The surface this antibody Fv covers is a small patch of short helices and connecting loops on TorD, a cytoplasmic chaperone from Sphingomonas. Small side chains lie there among polar and positively charged ones, beside an exposed tryptophan. Every structure and ranking here reflects how a prediction model sees the interface, and none comes from the lab.

The target sequence, possibly one domain of the protein: MEQLSPTDALREAISRVGSQSAMGRLVGVTQAAVWGWLKLNKPLPAEHVLLVERETGIPKEVLRPDIYPDDSATPRASLEPAR

The starting antibody: VH: QVQLQQSGAELVKPGASVKLSCKASGYTFTIYDMYWVKQRPGQGLEWIGEIDPSDGSTNFNEKFKSKATLTVDKSSSTAYMQLSSLTSEDSAVYYCTRTDSPGYWGQGTLVTVSA VL: DIQMTQSPASLSVSVGETVTITCRASENIENYLAWYQQKQGKSPQLLVYAASELEDGVPSRFSGSGSGTQYSLKINSLQSEDFGSYYCQHYKTLPFTFGGGTKLEIK

In silico complex, binder last:
Amino acid sequence: MEQLSPTDALREAISRVGSQSAMGRLVGVTQAAVWGWLKLNKPLPAEHVLLVERETGIPKEVLRPDIYPDDSATPRASLEPAR
Amino acid sequence: QVQLQQSGAELVKPGASVKLSCKASGYTFTIYDMYWVKQRPGQGLEWIGEIDPSDGSTNFNEKFKSKATLTVDKSSSTAYMQLSSLTSEDSAVYYCTRTDSPGYWGQGTLVTVSA
Amino acid sequence: DIQMTQSPASLSVSVGETVTITCRASENIENYLAWYQQKQGKSPQLLVYAASELEDGVPSRFSGSGSGTQYSLKINSLQSEDFGSYYCQHYKTLPFTFGGGTKLEIK
């Protein structure tokens, strides 16, 4: 998880929910809006982070580390198994 | 390159139905929603609805829910819109489109409803 | 439904002038707004998305701005190829709705 950029975390979240359209339905925007986030290489918008964490299991600290910093002294990702 | 090729112009009588096609090429058909838009002469643009080609799910502008039926054929990368119970209000150019750069739009299909 | 109110409905201007077209949404659309150009006899073409992002290949004389419920398209130093109709559209939630359009004509 610590190896994912916020944009890659968004792509993983979309994959877990199934599609850009499915993400749009989950967070209450259109597929076109989700496409726009990806086209601009943006992270998941802040207002959707807690919902997407709950529905996908991707930690808020990975989705938006600029808003939810991980202040752990020993990062879990230092032992990251390749998946 | 991405192309959306629409079927040819239609001249139809009131009360009939018409089925318009939009053949996609140059990209993976199932990745993006296909939208349909209506433009009457001298008037603006109206969004009719969309279809997700991966599973056939649709969303409609309430104004068009009973007028339009959207389907896809994944094997031919073709989207279809059927317009039913045609009236003169349905005379328009109809576009298919998807939401990416540079906003790929079909060339439009003119439907003329005339007695 | 979110209503889009676009003004002006038409403009008659000369090459080299600067124009501004505005759109007002009936509720906050959070910058989920696009601008399209439509030349006579052609399909619409995307100019701007996300309120202010230029689509690839669009000349830098075009710019979008705004937030919340108020948005603008500005065309600096108008060129002869810029005449046609312009539409805003929100894409925050369904249904999509378009502004009524602005016809830009040569004076």

Numbering is sequential along each chain. At the start, heavy-chain loops meet the target's Ser21, Gln31, Ala32, Trp35 and Lys39, while the light chain covers Thr30, Ala33 and their neighbors. Each step alters the parent, the best design so far, and is compared with it.

The first step, light-chain Tyr91Phe in CDR-L3, ranks lower. The tyrosine rests against the target's Ala32 and Ala33 and hydrogen bonds to Thr30 through its backbone. Phenylalanine keeps both ring and backbone, yet the model cannot place the variant reliably, and the contacts do not say why.

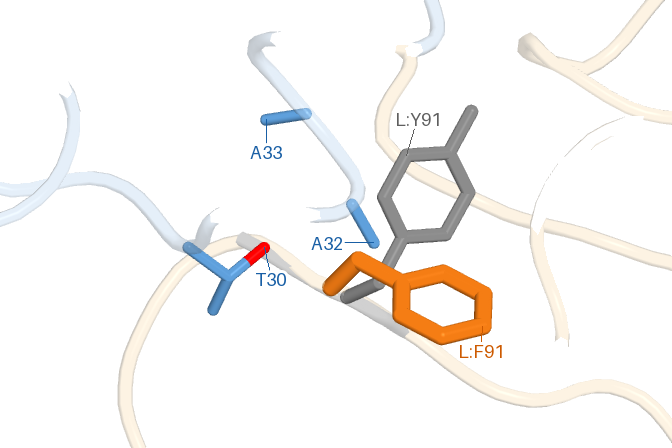
Light-chain Tyr91Phe laid onto the parent's pose by target Thr30, Ala32 and Ala33, with the old side chain gray, the new one orange and target residues blue. Each close-up shows one of several predicted models, with close polar atoms joined by dashes; a bond that most other predictions lack is treated as absent in the text.

Heavy-chain Asp100Ala, in CDR-H3, comes out far ahead in the prediction and becomes the parent. The aspartate lay against the target's Trp35, whereas alanine just grazes Trp35 and Ala32. Heavy-chain Asp33 gains a backbone hydrogen bond to target Gln31, though light-chain Glu55 loses its salt bridge to Lys39. The likely benefit is removing a charge that prefers water from a largely nonpolar spot.

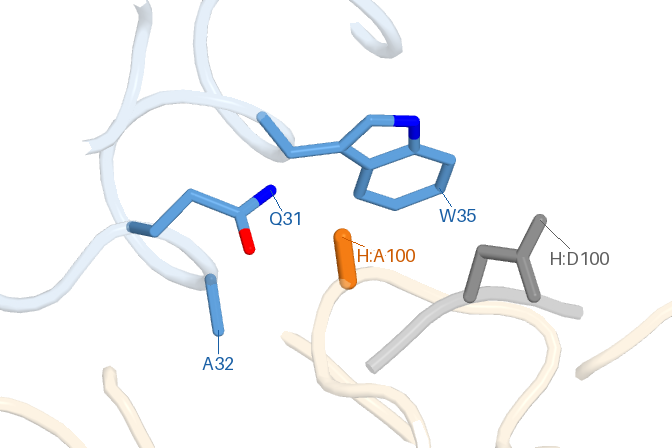
Heavy-chain Asp100Ala by target Gln31, Ala32 and Trp35, with the old binder laid onto the new pose.

Light-chain Tyr91Phe, tried on this new parent, ranks far lower. The tyrosine still has the same target partners, and removing its hydroxyl again leaves the binding pose uncertain.

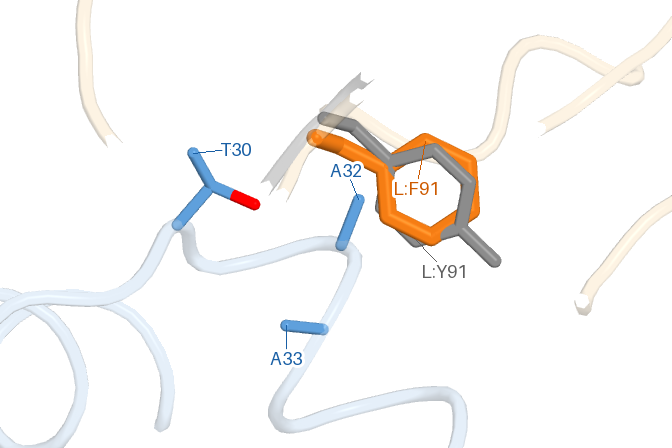
Light-chain Tyr91Phe laid onto the parent's pose by target Thr30, Ala32 and Ala33.

With heavy-chain Ser57Leu in CDR-H2, the design ranks much worse. The serine only brushes the target's Arg25, and the variant has no dependable pose. A larger side chain may be hard to fit beside that arginine.

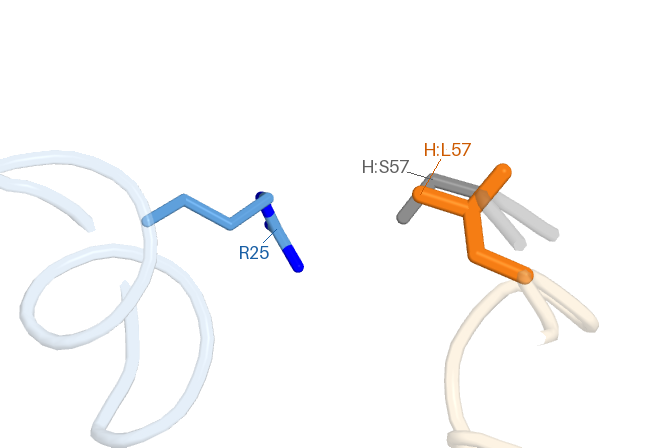
Heavy-chain Ser57Leu near target Arg25.

Light-chain Tyr91Met falls far behind. A flexible chain replaces the ring lying on target Ala32 and Ala33, and no convincing complex emerges. Since phenylalanine also fares badly on this parent, losing the ring cannot be the whole explanation.

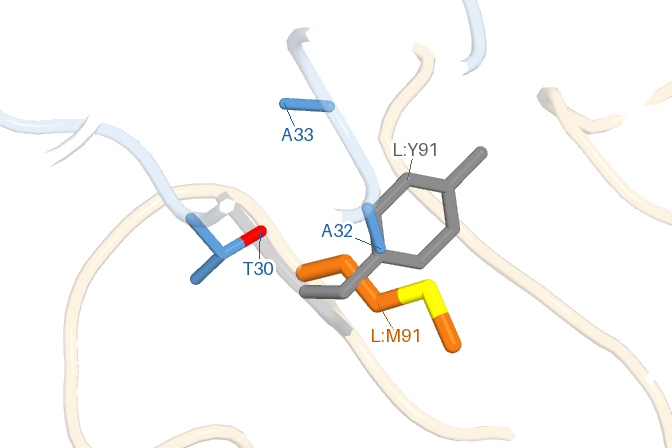
Light-chain Tyr91Met laid onto the parent's pose by target Thr30, Ala32 and Ala33.

The next step pairs heavy-chain Thr99Gly with Ser101Trp, both in CDR-H3, and ranks lower. Where threonine skimmed the target's Gln31, glycine makes a backbone hydrogen bond to it, and the tryptophan covers Ala32 as well as the serine's partner, Trp35. The pose shifts, bringing CDR-H1 onto target Gln20, but light-chain Tyr32 and Tyr91 lose their hydrogen bonds to Trp37 and Thr30. Those losses may outweigh the gains.

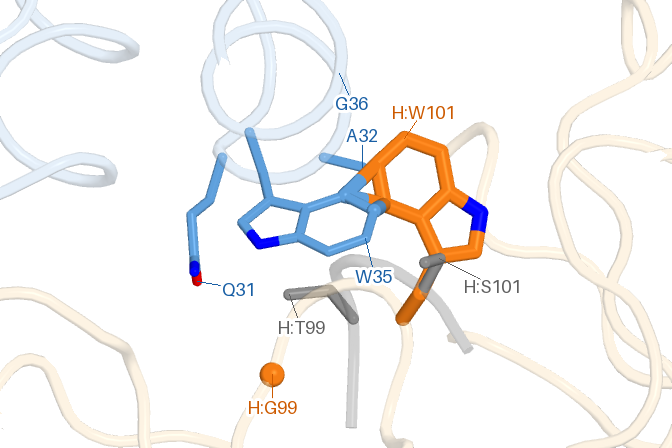
Heavy-chain Thr99Gly and Ser101Trp by target Gln31, Ala32, Trp35 and Gly36.

Heavy-chain Tyr35Glu and Ser57Gln together rank far worse. The original residues sit lightly against target Gln31 and Arg25, respectively, and the variant cannot be placed with confidence. A partly buried new charge or extra bulk near the arginine could be responsible.

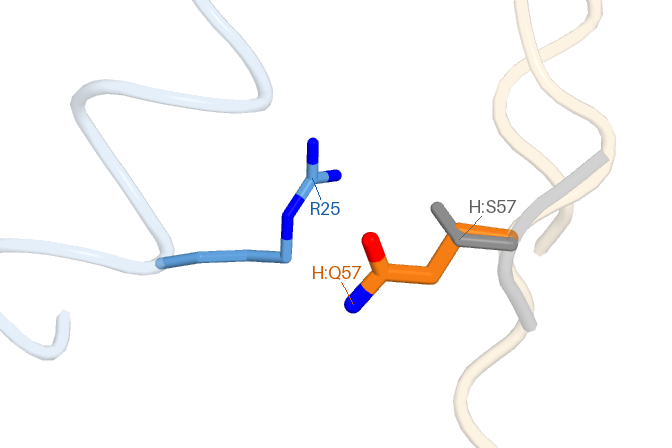
Heavy-chain Ser57Gln laid onto the parent's pose near target Arg25.

Combining heavy-chain Thr99Ser with light-chain Glu53Val and Lys92Glu puts the design far behind. In the parent, these positions graze target Gln31 and Ala32, lean on Leu40, and pair backbone to backbone with Thr30, respectively. Without a trustworthy new pose, no single change can be blamed.

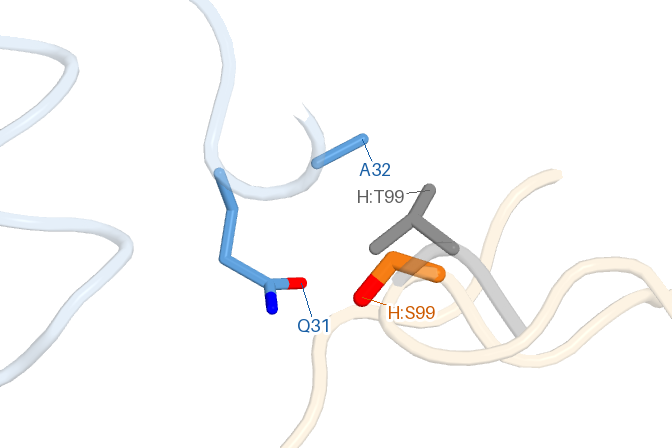
Heavy-chain Thr99Ser laid onto the parent's pose by target Gln31 and Ala32.

In CDR-L1, light-chain Glu30Arg plus Tyr32Arg ranks much lower. Glu30 sits near the target's like-charged Glu47, so reversing its charge looks attractive. But Tyr32 lies on target Ala33 and hydrogen bonds to Trp37, a fit arginine may not reproduce, and the pose becomes uncertain.

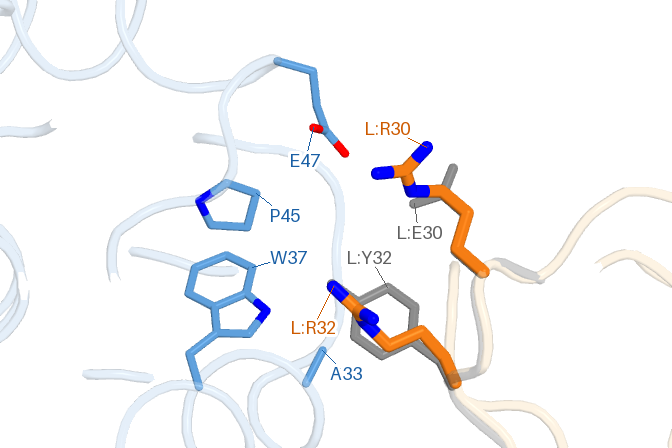
Light-chain Glu30Arg and Tyr32Arg laid onto the parent's pose by target Ala33, Trp37, Pro45 and Glu47.

Heavy-chain Tyr35Phe with light-chain Tyr49Ile and Leu94Ile also ranks far worse, and the model settles on no pose. Tyr35 was just touching target Gln31, and Leu94 lay against Thr30. The biggest change in shape is at framework position 49, where the ring resting on target Trp35 and Lys39 disappears, though its share of the loss is unknown.

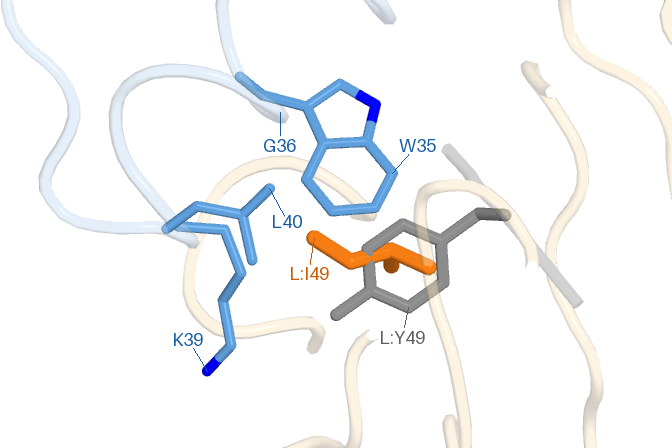
Light-chain Tyr49Ile by target Trp35, Gly36, Lys39 and Leu40.

On its own, light-chain Tyr32Gln comes out far behind, again without a reliable pose. Glutamine can hydrogen bond, but it lacks the broad face that tyrosine lays on target Ala33. Together with the arginine variant, this suggests that the ring matters here.

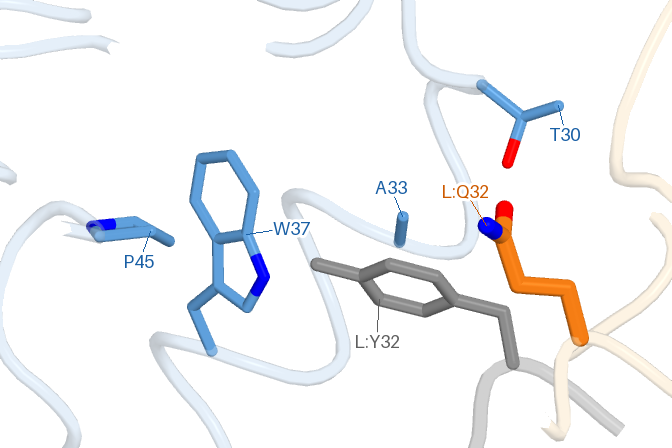
Light-chain Tyr32Gln by target Thr30, Ala33, Trp37 and Pro45.

Heavy-chain Ala100Asp, joined by light-chain Tyr91Phe and Leu94Asp, ranks much lower. This returns a charge beside target Trp35, puts another where leucine met Thr30, and removes the Tyr91 hydroxyl. The model cannot place the result, and the changes at 100 and 91 each already rank lower in isolation.

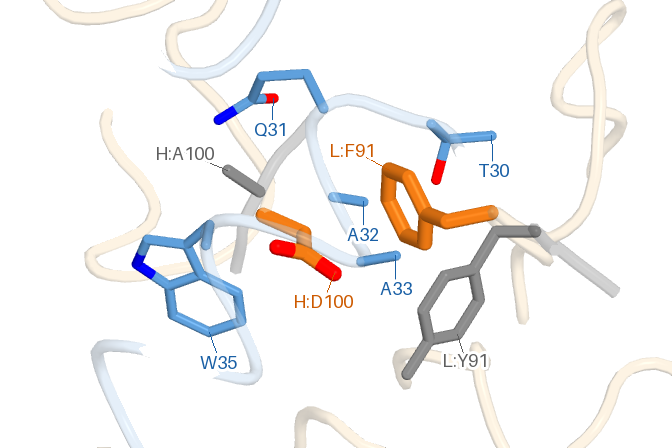
Heavy-chain Ala100Asp and light-chain Tyr91Phe by target Thr30, Gln31, Ala32, Ala33 and Trp35.

A step combining heavy-chain Asp33Ser and Ser101Tyr with light-chain Phe96Tyr ranks higher, and all three changes carry forward. Ser33 keeps the hydrogen bond to target Ser21 without needing a charge, though the backbone bond to Gln31 goes. Tyr101 lies on Trp35 as the serine did, and also hydrogen bonds to the backbone of target Gly36. Tyr96 touches Thr30 more lightly than phenylalanine did.

The pose shifts too. Heavy-chain Ile31 and Tyr32 engage target Gln20, and heavy-chain Tyr35 bonds to Gln31. Light-chain Tyr32 lets go of Ala33 and Trp37, and light-chain Glu30 moves clear of Glu47. The tryptophan variant also reached Gln20 yet ranked lower, so that contact alone does not explain the gain.

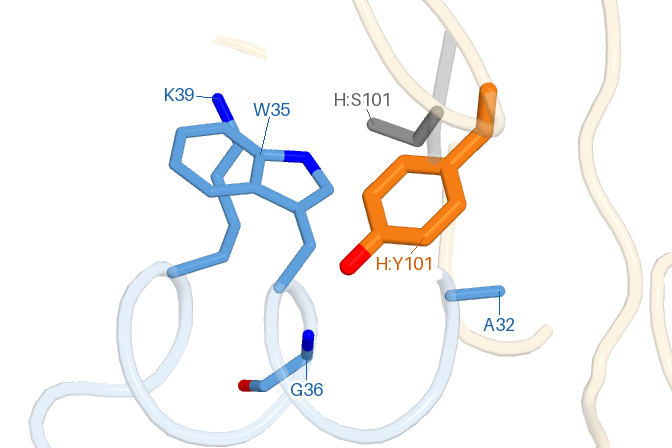
Heavy-chain Ser101Tyr by target Ala32, Trp35, Gly36 and Lys39.

Heavy-chain Ser54Tyr and Arg98Leu with light-chain Tyr91Val rank far lower. In CDR-H2, position 54 trades its hydrogen bond to target Ser19 for contact with Gly18. Leu98 loses the arginine's slight touch on Trp35, while Val91 still meets Ala32. The bond from heavy-chain Tyr35 to target Gln31 also goes, so added packing on the target's alanines apparently fails to cover the losses.

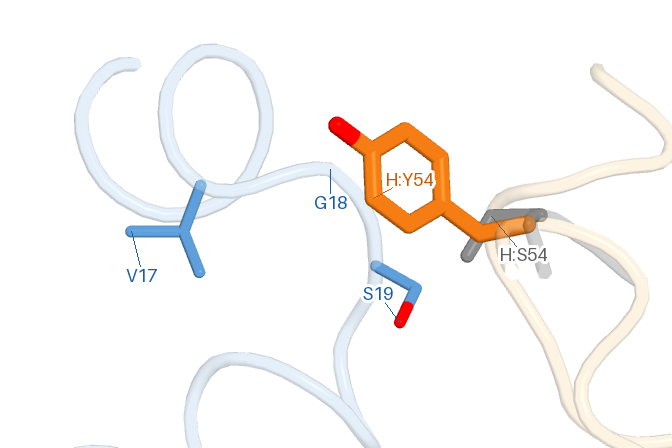
Heavy-chain Ser54Tyr by target Val17, Gly18 and Ser19.

The heavy-chain pair Ser54Asp and Tyr101Glu comes out far behind. Glu101 stays on target Trp35 and forms a salt bridge with Lys39, but gives up the ring and the bond to Gly36. Asp54 loses Ser19 and only grazes Gly18, and heavy-chain Thr99 and Ala100 lose packing on Trp35 and Ala32. An exposed salt bridge may be poor compensation for a close fit.

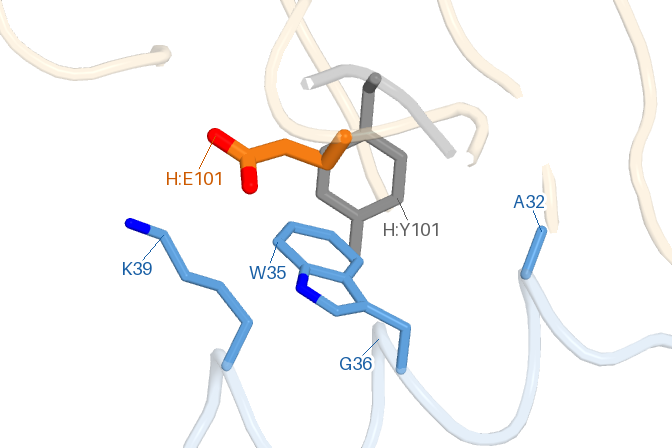
Heavy-chain Tyr101Glu by target Ala32, Trp35, Gly36 and Lys39.

With heavy-chain Thr99Ser and Gly103Leu plus light-chain Thr93Ser, the design ranks much worse. Position 99 switches its hydrogen bond from target Gln31 to Trp35. Leu103 and Ser93, at positions that had no stable contact, merely brush Lys39 and Thr30. Heavy-chain Tyr35 and Ser54 lose their bonds to Gln31 and Ser19. Replacing a glycine may strain CDR-H3, but this step does not isolate that effect.

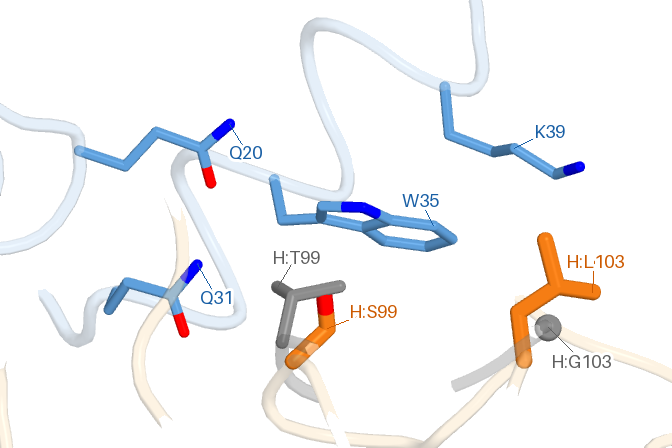
Heavy-chain Thr99Ser and Gly103Leu by target Gln20, Gln31, Trp35 and Lys39.

Heavy-chain Thr99Ser with light-chain Tyr91Phe ranks better and becomes the parent. Ser99 leaves target Trp35 and bonds to Gln31 through its backbone, while Phe91 sits lightly on Thr30 and Ala32. Heavy-chain Ala100 gains a backbone bond to Trp35, and Ile31 and Ser54 settle against target Gln20 and Gly18, although heavy-chain Tyr35 loses its bond to Gln31. Both changes appeared in lower-ranking designs, so their value seems to depend on their companions and on the shifted pose.

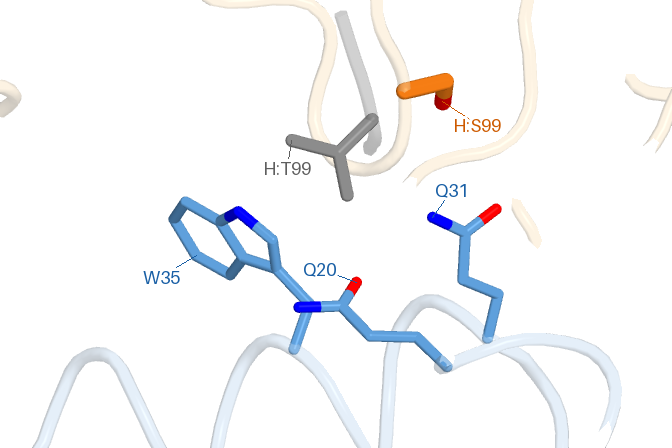
Heavy-chain Thr99Ser by target Gln20, Gln31 and Trp35.

Heavy-chain Pro102Gly with light-chain Lys92Asp and Leu94Ala comes out ahead, and these changes are kept. Where lysine only skimmed target Thr30, Asp92 makes a backbone hydrogen bond to it. Light-chain Phe91 does likewise, and light-chain Tyr32 closes onto the same threonine. Heavy-chain Ala100 exchanges its bond to Trp35 for packing. Positions 102 and 94 have no stable target contact before or after, so any help from them is probably through loop shape.

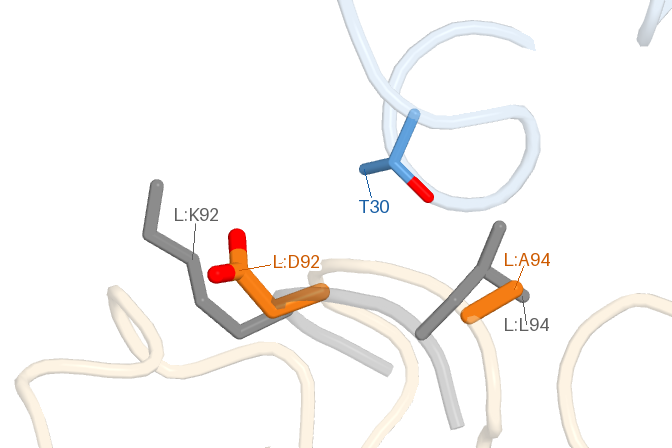
Light-chain Lys92Asp and Leu94Ala near target Thr30.

That design is the best overall, ranking far above the start with a confidently predicted interface. It carries heavy-chain Asp33Ser, Thr99Ser, Asp100Ala, Ser101Tyr and Pro102Gly, and light-chain Tyr91Phe, Lys92Asp, Leu94Ala and Phe96Tyr.

Its sequence: VH: QVQLQQSGAELVKPGASVKLSCKASGYTFTIYSMYWVKQRPGQGLEWIGEIDPSDGSTNFNEKFKSKATLTVDKSSSTAYMQLSSLTSEDSAVYYCTRSAYGGYWGQGTLVTVSA VL: DIQMTQSPASLSVSVGETVTITCRASENIENYLAWYQQKQGKSPQLLVYAASELEDGVPSRFSGSGSGTQYSLKINSLQSEDFGSYYCQHFDTAPYTFGGGTKLEIK

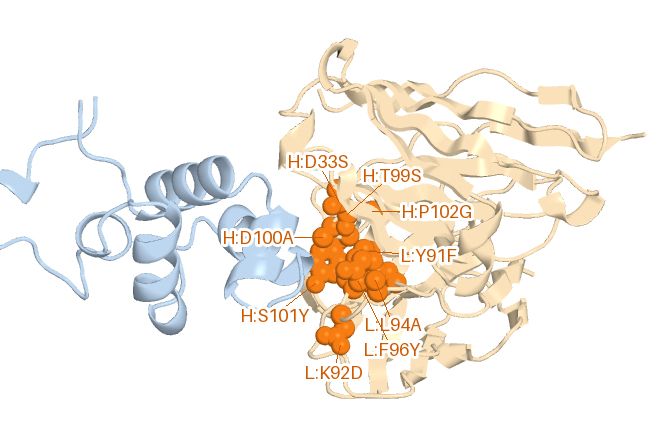
The final complex, with the target pale blue, the binder pale orange and side chains that differ from the start as orange spheres.

For this target, the predictions favor a close, uncharged fit over Gln31, Ala32 and Trp35. In the heavy chain, that means alanine at 100, the best-isolated gain, with serine at 99 and tyrosine at 101. Heavy-chain Ile31 and Tyr32 cover target Gln20, and small polar Ser33 bonds to Ser21. Charge has its place at the edge, where heavy-chain Asp52 and Asp55 pair with target Arg25.

In the light chain, the predictions favor tyrosine at 32 over the target's Thr30, Ala32 and Ala33, and tyrosine at 49 against Trp35 and Lys39. Positions 91 and 92 hold Thr30 through their backbones, with a ring at 91 whose preferred form depends on its surroundings. The rankings argue against acidic residues beside target Trp35, larger side chains at heavy-chain 54 or 57, and removing the light-chain rings, though several of those warnings rest on changes made together.